The site on this Aeromonas phage tail assembly chaperone posed a problem of charge and hydration. Its helices and adjoining loop presented glutamate, aspartate and glutamine side chains among prolines and aromatic rings. Such polar groups are costly to bury unless a binder replaces the hydrogen bonds they make with water.

Target sequence: MNNIDWSQKITPSMRAAEIAKSVRALRDSKLSESGWLVERHRDELEHLTSTALSAEQYVELQAYRQQLRDWPEQPGWPNIEMPSPPDWLALLLK

Starting nanobody (VHH): QVQLQESGGGLVQAGDSLRLSCAASGRTFYIRAMGWFRQAPGKEREFVAGISLRSGSAHYADFVKGRFTISRDNVKNTVYLQMNSLKPEDTAVYYCAAGPGPSLYGSERYVAYWGQGTQVTVSS

All structures and effects on binding were computed, not measured. Residues were numbered sequentially along each chain, without an antibody scheme. Each candidate carried mutations in the nanobody and was compared with the template, the best design up to that point.

The first candidate changed Phe29 to Trp in CDR1 and Tyr105 to Arg in CDR3. Phe29 had grazed target Ser84, and Tyr105 had rested against target Gln74 and Pro75. The pair gave a predicted loss and was dropped. No reliable binding geometry emerged, so the effects of the larger ring and the added charge remained unresolved.

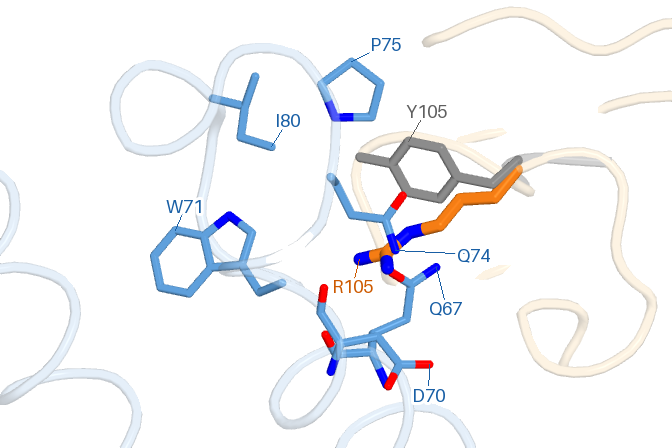
Tyr105 to Arg overlaid on the template pose near target Gln74 and Pro75, with the old side chain gray, the new one orange and target residues blue. The close-ups each come from a single predicted structure, whose polar contacts are dashed; a bond that most other predictions lack is treated as absent in the text.

Mutating Arg109 to Leu altered a CDR3 residue that lay against target Gln66 and formed a salt bridge with target Asp70. The candidate ranked lower. Its new contacts were uncertain, but leucine cannot pair with a carboxylate and probably suited this polar stretch of helix less well.

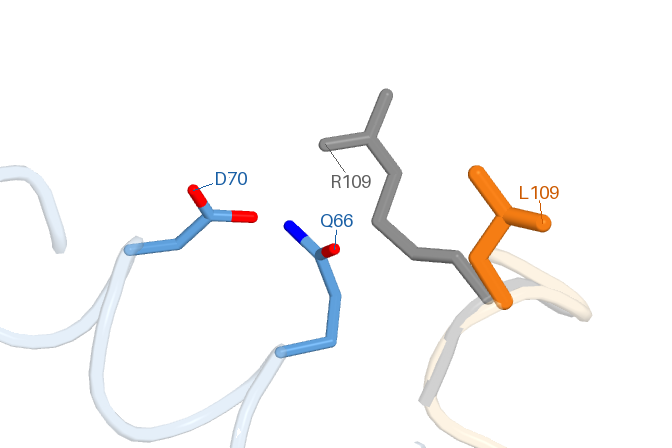
Arg109 to Leu overlaid on the template pose, beside target Gln66 and Asp70.

Pro102 to Gly and Tyr110 to Asn were combined in CDR3. The proline had contacted target Glu81, while the tyrosine had covered target Gln66, Gln67 and Asp70 and hydrogen-bonded to that aspartate. The mutations were predicted to destabilize the complex. No dependable pose resulted, and either a looser loop or the missing ring could have been responsible.

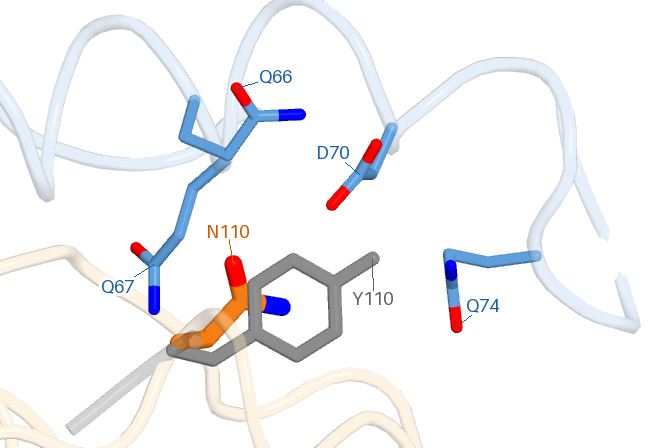
Tyr110 to Asn, with target Gln66, Gln67 and Asp70.

In CDR2, Arg54 to Met replaced a side chain that lay along target Glu81 and formed a salt bridge with it. The ranking was essentially unchanged, and the template was kept. Methionine only brushed the glutamate, suggesting that this bridge was dispensable, perhaps because nanobody Arg32 also paired with the same carboxylate.

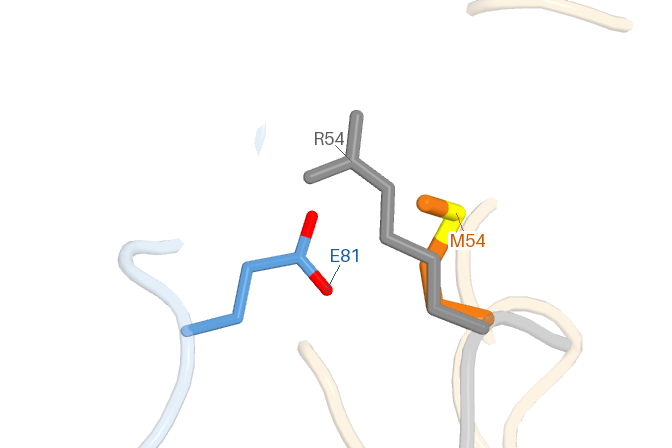
Arg54 to Met, beside target Glu81.

Tyr30 to Asn removed a CDR1 side chain that had contacted target Glu60, Ser84, Pro85 and Pro86 and hydrogen-bonded to the backbone of that glutamate. The result was a predicted gain, and the candidate became the template. Asn30 merely skimmed the target loop from Ser84 to Asp87, so the contacts did not explain the gain. A smaller residue may have let the neighboring loops settle more easily.

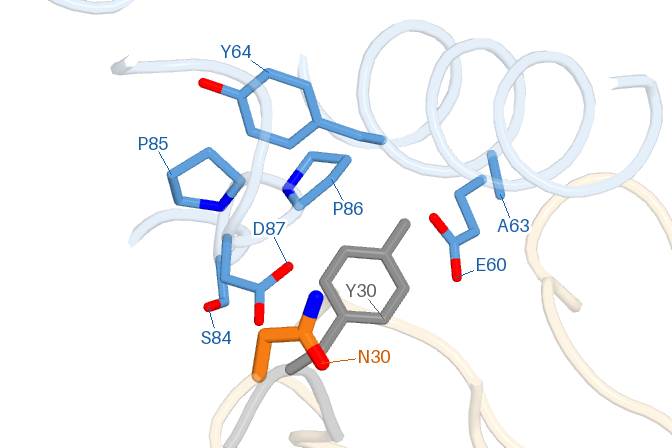
Tyr30 to Asn, with target Glu60 and the loop from Ser84 to Asp87.

The next candidate paired Phe29 to Ser with Ser57 to Ile. In the new template Phe29 leaned on target Asp87, whereas Ser57 in CDR2 had no persistent target contact. This candidate ranked higher, and both mutations were carried forward. Ser29 hydrogen-bonded to target Asp87, nanobody Asn30 settled against target Pro86, and Ile57 found no lasting partner. A hydroxyl plausibly suited the carboxylate better than a phenyl ring did, although neither mutation was tested alone.

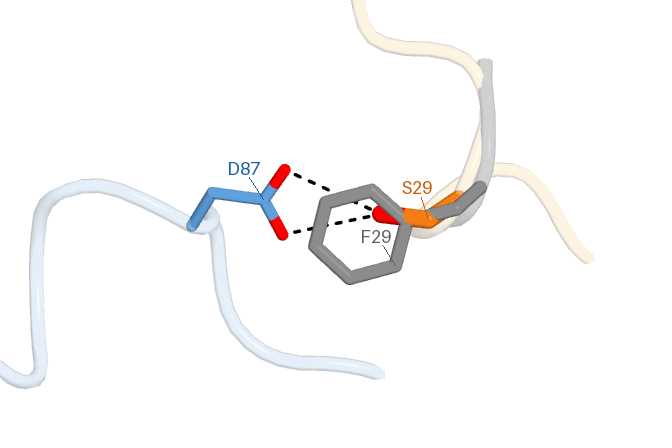
Phe29 to Ser, beside target Asp87.

Pro102 to Gly was then made by itself, removing the ring that touched target Glu81. A large predicted loss followed, and the nanobody could not be placed with confidence. Proline restricts the backbone and glycine frees it, so the mutation may have cost CDR3 its shape as well as a contact.

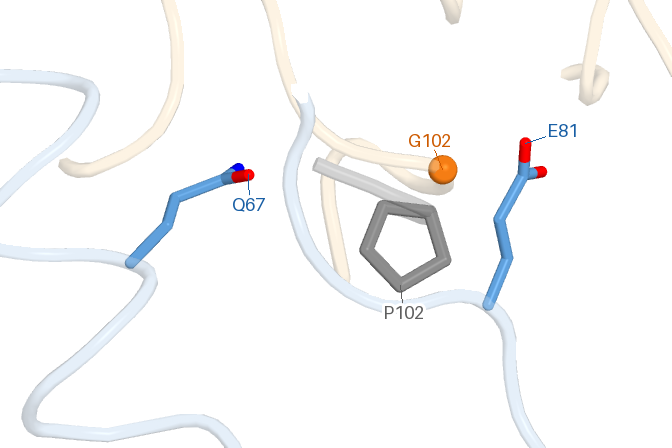
Pro102 to Gly, with target Gln67 and Glu81.

Arg27 to Met changed the CDR1 residue that lay against target Asp87 and formed a salt bridge with it. The mutation was predicted to destabilize the complex severely, leaving no trustworthy pose. Methionine is long and flexible but uncharged, which suggested that this ion pair mattered more than the one made by nanobody Arg54.

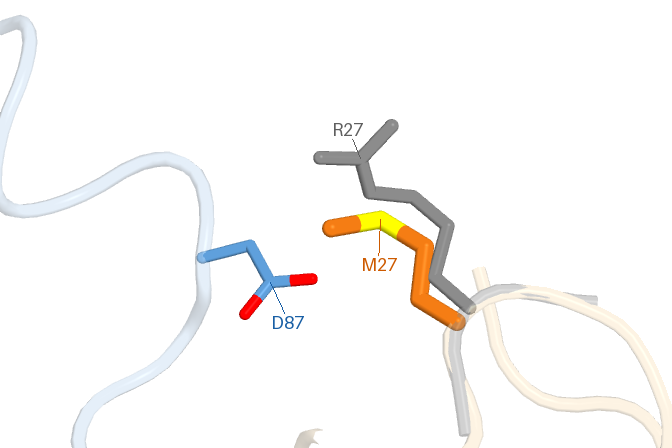
Arg27 to Met overlaid on the template pose, beside target Asp87.

Arg32 to Gln in CDR1 was tested with Tyr110 to Asn. Arg32 had formed a salt bridge with target Glu81 and a hydrogen bond with target Ser84, while Tyr110 had spanned target Gln66, Gln67 and Asp70. The candidate ranked far lower. Gln32 hydrogen-bonded to target Ser84 and the backbone of target Met82, and Asn110 engaged only target Gln67. Nanobody Gln1, Arg54 and His59 picked up contacts with target Glu56, Ser84 and Pro75, respectively. These apparently could not compensate for losing the charge, the ring or both.

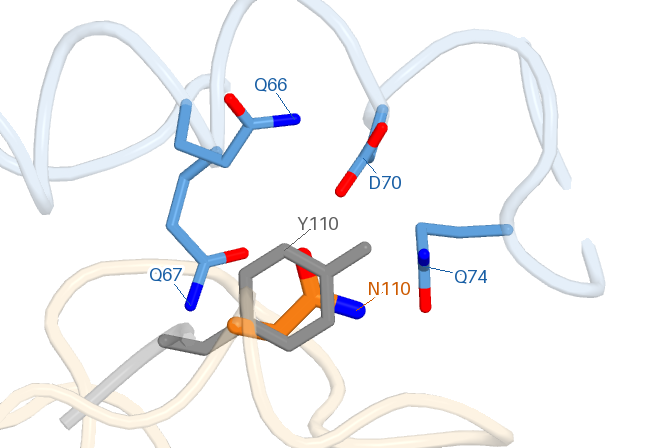
Tyr110 to Asn, near target Gln66, Gln67, Asp70 and Gln74.

Another CDR3 candidate changed Pro100 to Tyr and Tyr105 to Leu. Pro100 had nestled against target Ala63, Tyr64 and Ser84, sharing a backbone-to-backbone hydrogen bond with the serine, and Tyr105 had touched target Gln74. The predicted loss was large. New contacts could not be assigned; tyrosine may have been too bulky for the proline's niche, although a contribution from Leu105 could not be excluded.

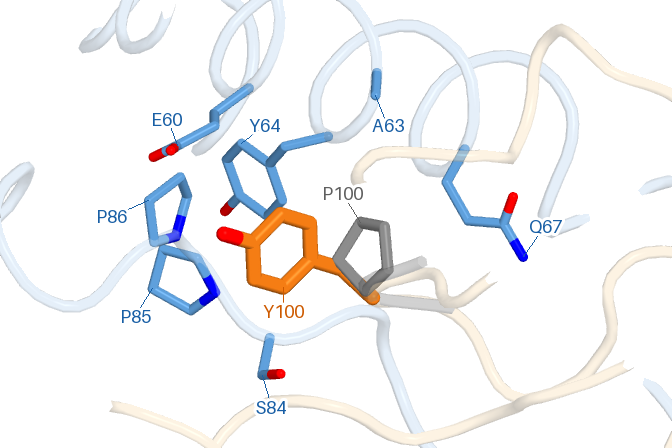
Pro100 to Tyr, among target Ala63, Tyr64 and Ser84.

Asn30 to Tyr, a reversion, was combined with Pro100 to Gly. Asn30 had rested on target Pro86, and Pro100 on target Ala63, Tyr64 and Ser84. The combination ranked much lower and gave no well-defined complex. It undid an earlier favorable mutation while removing a rigid, closely fitted ring, and both changes may have counted.

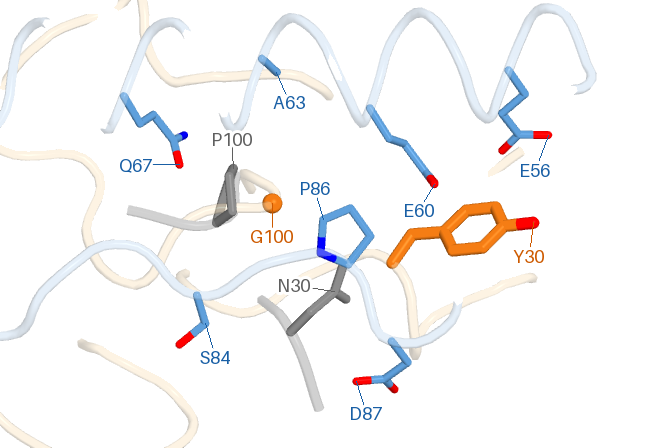
Pro100 to Gly and Asn30 to Tyr, with target Glu60, Ala63, Ser84 and Pro86.

Ser52 to Gly trimmed a CDR2 residue that had no consistent contact with the target. The mutation was predicted to stabilize the complex and entered the template. Gly52 did not engage the target either, so any benefit was presumably indirect, perhaps through the conformation of CDR2.

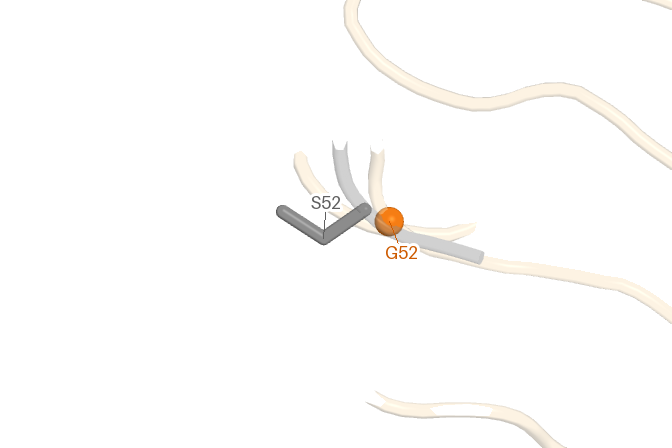
Ser52 to Gly, with no target residue close enough to be drawn.

Arg27 to Lys was introduced alongside Gly101 to Pro. Arg27 had formed the salt bridge with target Asp87, while Gly101 in CDR3 had made glancing contact with target Gln67, Glu81 and Pro83. The outcome was a large predicted loss, with the binding geometry unresolved. Lysine kept the charge but may have lacked arginine's reach, and proline may have forbidden a backbone conformation open to glycine.

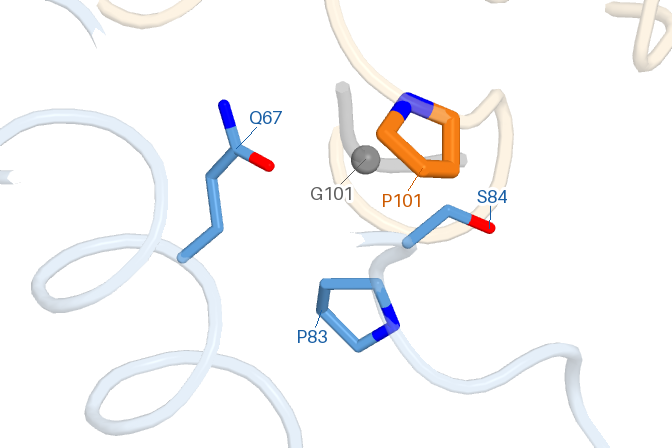
Gly101 to Pro, near target Gln67, Pro83 and Ser84.

At the end of CDR3, Tyr113 to His replaced a residue that both lay against target Glu60 and hydrogen-bonded to it. This single mutation ranked far lower. His113 still touched the glutamate but made no hydrogen bond, and nanobody Pro102 lost a contact with target Gln67. The shorter side chain probably could not reach as the phenolic hydroxyl had, with consequences for how the loop sat.

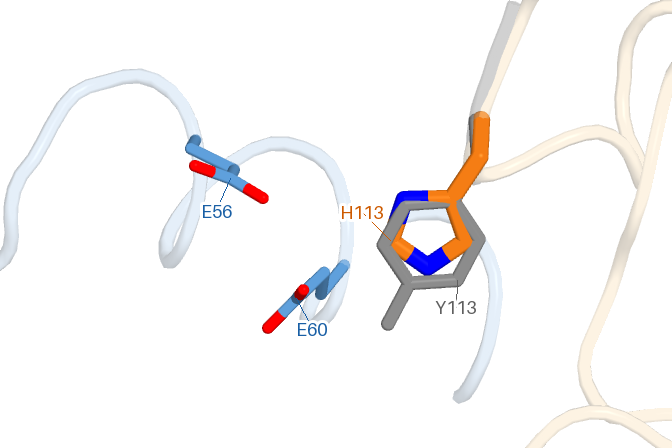
Tyr113 to His, with target Glu56 and Glu60.

Pro102 to Lys and Tyr113 to Lys were made together. The proline had contacted target Gln67 and Glu81, and the tyrosine had bonded to target Glu60. The pair was predicted to destabilize the complex greatly, and no credible pose was obtained. Positive charge near the glutamates seemed a poor substitute for the shape of one or both original residues.

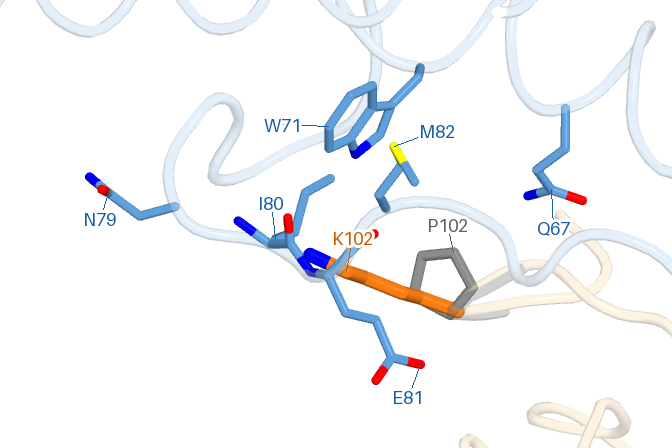
Pro102 to Lys overlaid on the template pose, near target Gln67, Trp71 and Glu81.

Ser29 to Tyr and Gly101 to His enlarged two small residues. In this template Ser29 only brushed target Ser84 and Asp87, and Gly101 lightly met target Gln67, Glu81 and Pro83. The candidate ranked much lower. Crowding at either position was a possible cause, but the modelled complex was too uncertain to show it.

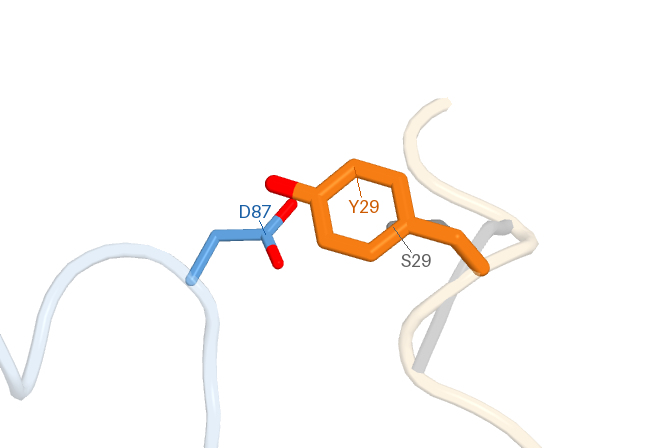
Ser29 to Tyr overlaid on the template pose, beside target Asp87.

Pro102 to Ala was coupled with Ala112 to Gly in CDR3. Pro102 had lain against target Gln67 and Glu81, and Ala112 had grazed target Val59, Glu60 and Ala63. A large predicted loss resulted, without interpretable contacts. Both mutations removed nonpolar surface and added backbone freedom, so CDR3 may have become too flexible.

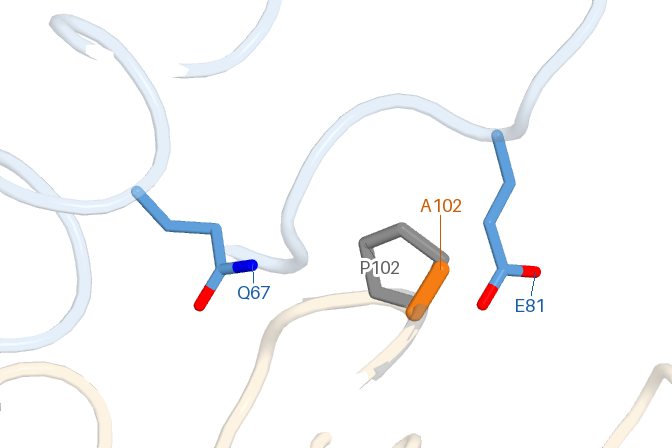
Pro102 to Ala overlaid on the template pose, with target Gln67 and Glu81.

Ala58 to Thr in CDR2 accompanied Tyr105 to Lys. Ala58 had made no sustained target contact, and Tyr105 had leaned on target Gln74. The candidate showed a predicted gain and became the template. Neither new side chain held a contact with the target. Nanobody Ala112 now rested on target Glu60, but Pro102 lost its contacts with target Gln67 and Glu81, and Arg109 lost its salt bridge with target Asp70. These shifts did not readily explain the gain. Lysine might have been drawn to the acidic surface from a distance, but it was never tested alone, and the earlier candidate containing Arg105 had ranked lower.

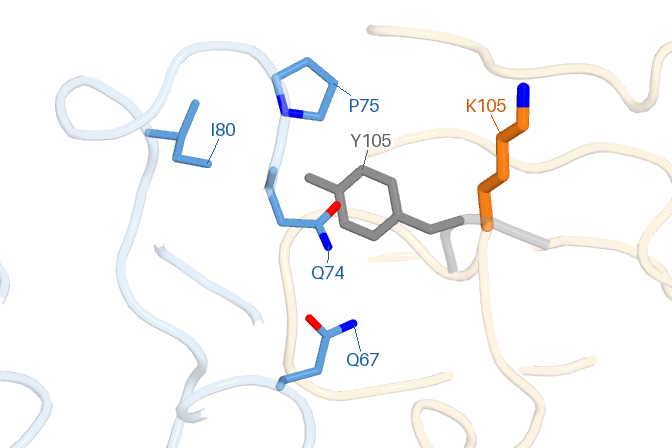
Tyr105 to Lys, near target Gln67, Gln74, Pro75 and Ile80.

That candidate was the best overall and ranked far higher than the starting nanobody. It carried Phe29 to Ser, Tyr30 to Asn, Ser52 to Gly, Ser57 to Ile, Ala58 to Thr and Tyr105 to Lys.

Final sequence: QVQLQESGGGLVQAGDSLRLSCAASGRTSNIRAMGWFRQAPGKEREFVAGIGLRSGITHYADFVKGRFTISRDNVKNTVYLQMNSLKPEDTAVYYCAAGPGPSLKGSERYVAYWGQGTQVTVSS

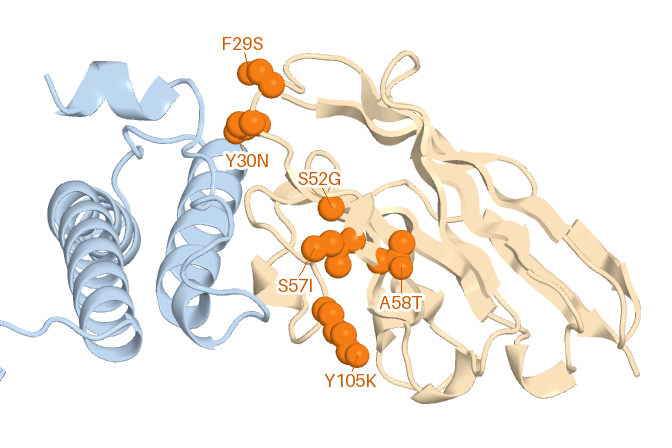
The whole final complex, with the target pale blue, the nanobody pale orange and the side chains that differ from the start as orange spheres.

Overall, the predictions favored a binder that met the target's carboxylates with well-placed arginines and tyrosines. In CDR1, Arg27 and Arg32 formed salt bridges with target Asp87 and Glu81. In CDR3, Tyr110 and Tyr113 offered a ring and a hydrogen bond to target Asp70 and Glu60, while the compact Pro100 fitted against target Ala63, Tyr64 and Ser84. Single mutations supported keeping nanobody Arg27, Pro102, Arg109 and Tyr113, although Pro102 and Arg109 later lost contacts. The case for Arg32, Pro100 and Tyr110 rested on their contacts and on paired mutations.

Around this core, the predictions favored small polar residues at nanobody positions 29 and 30 and glycine at 52, and they tolerated losing the charge at 54. They disfavored nonpolar replacements for Arg27 or Arg109, histidine in place of Tyr113, and candidates that replaced any residue of the Pro100–Gly101–Pro102 segment of CDR3.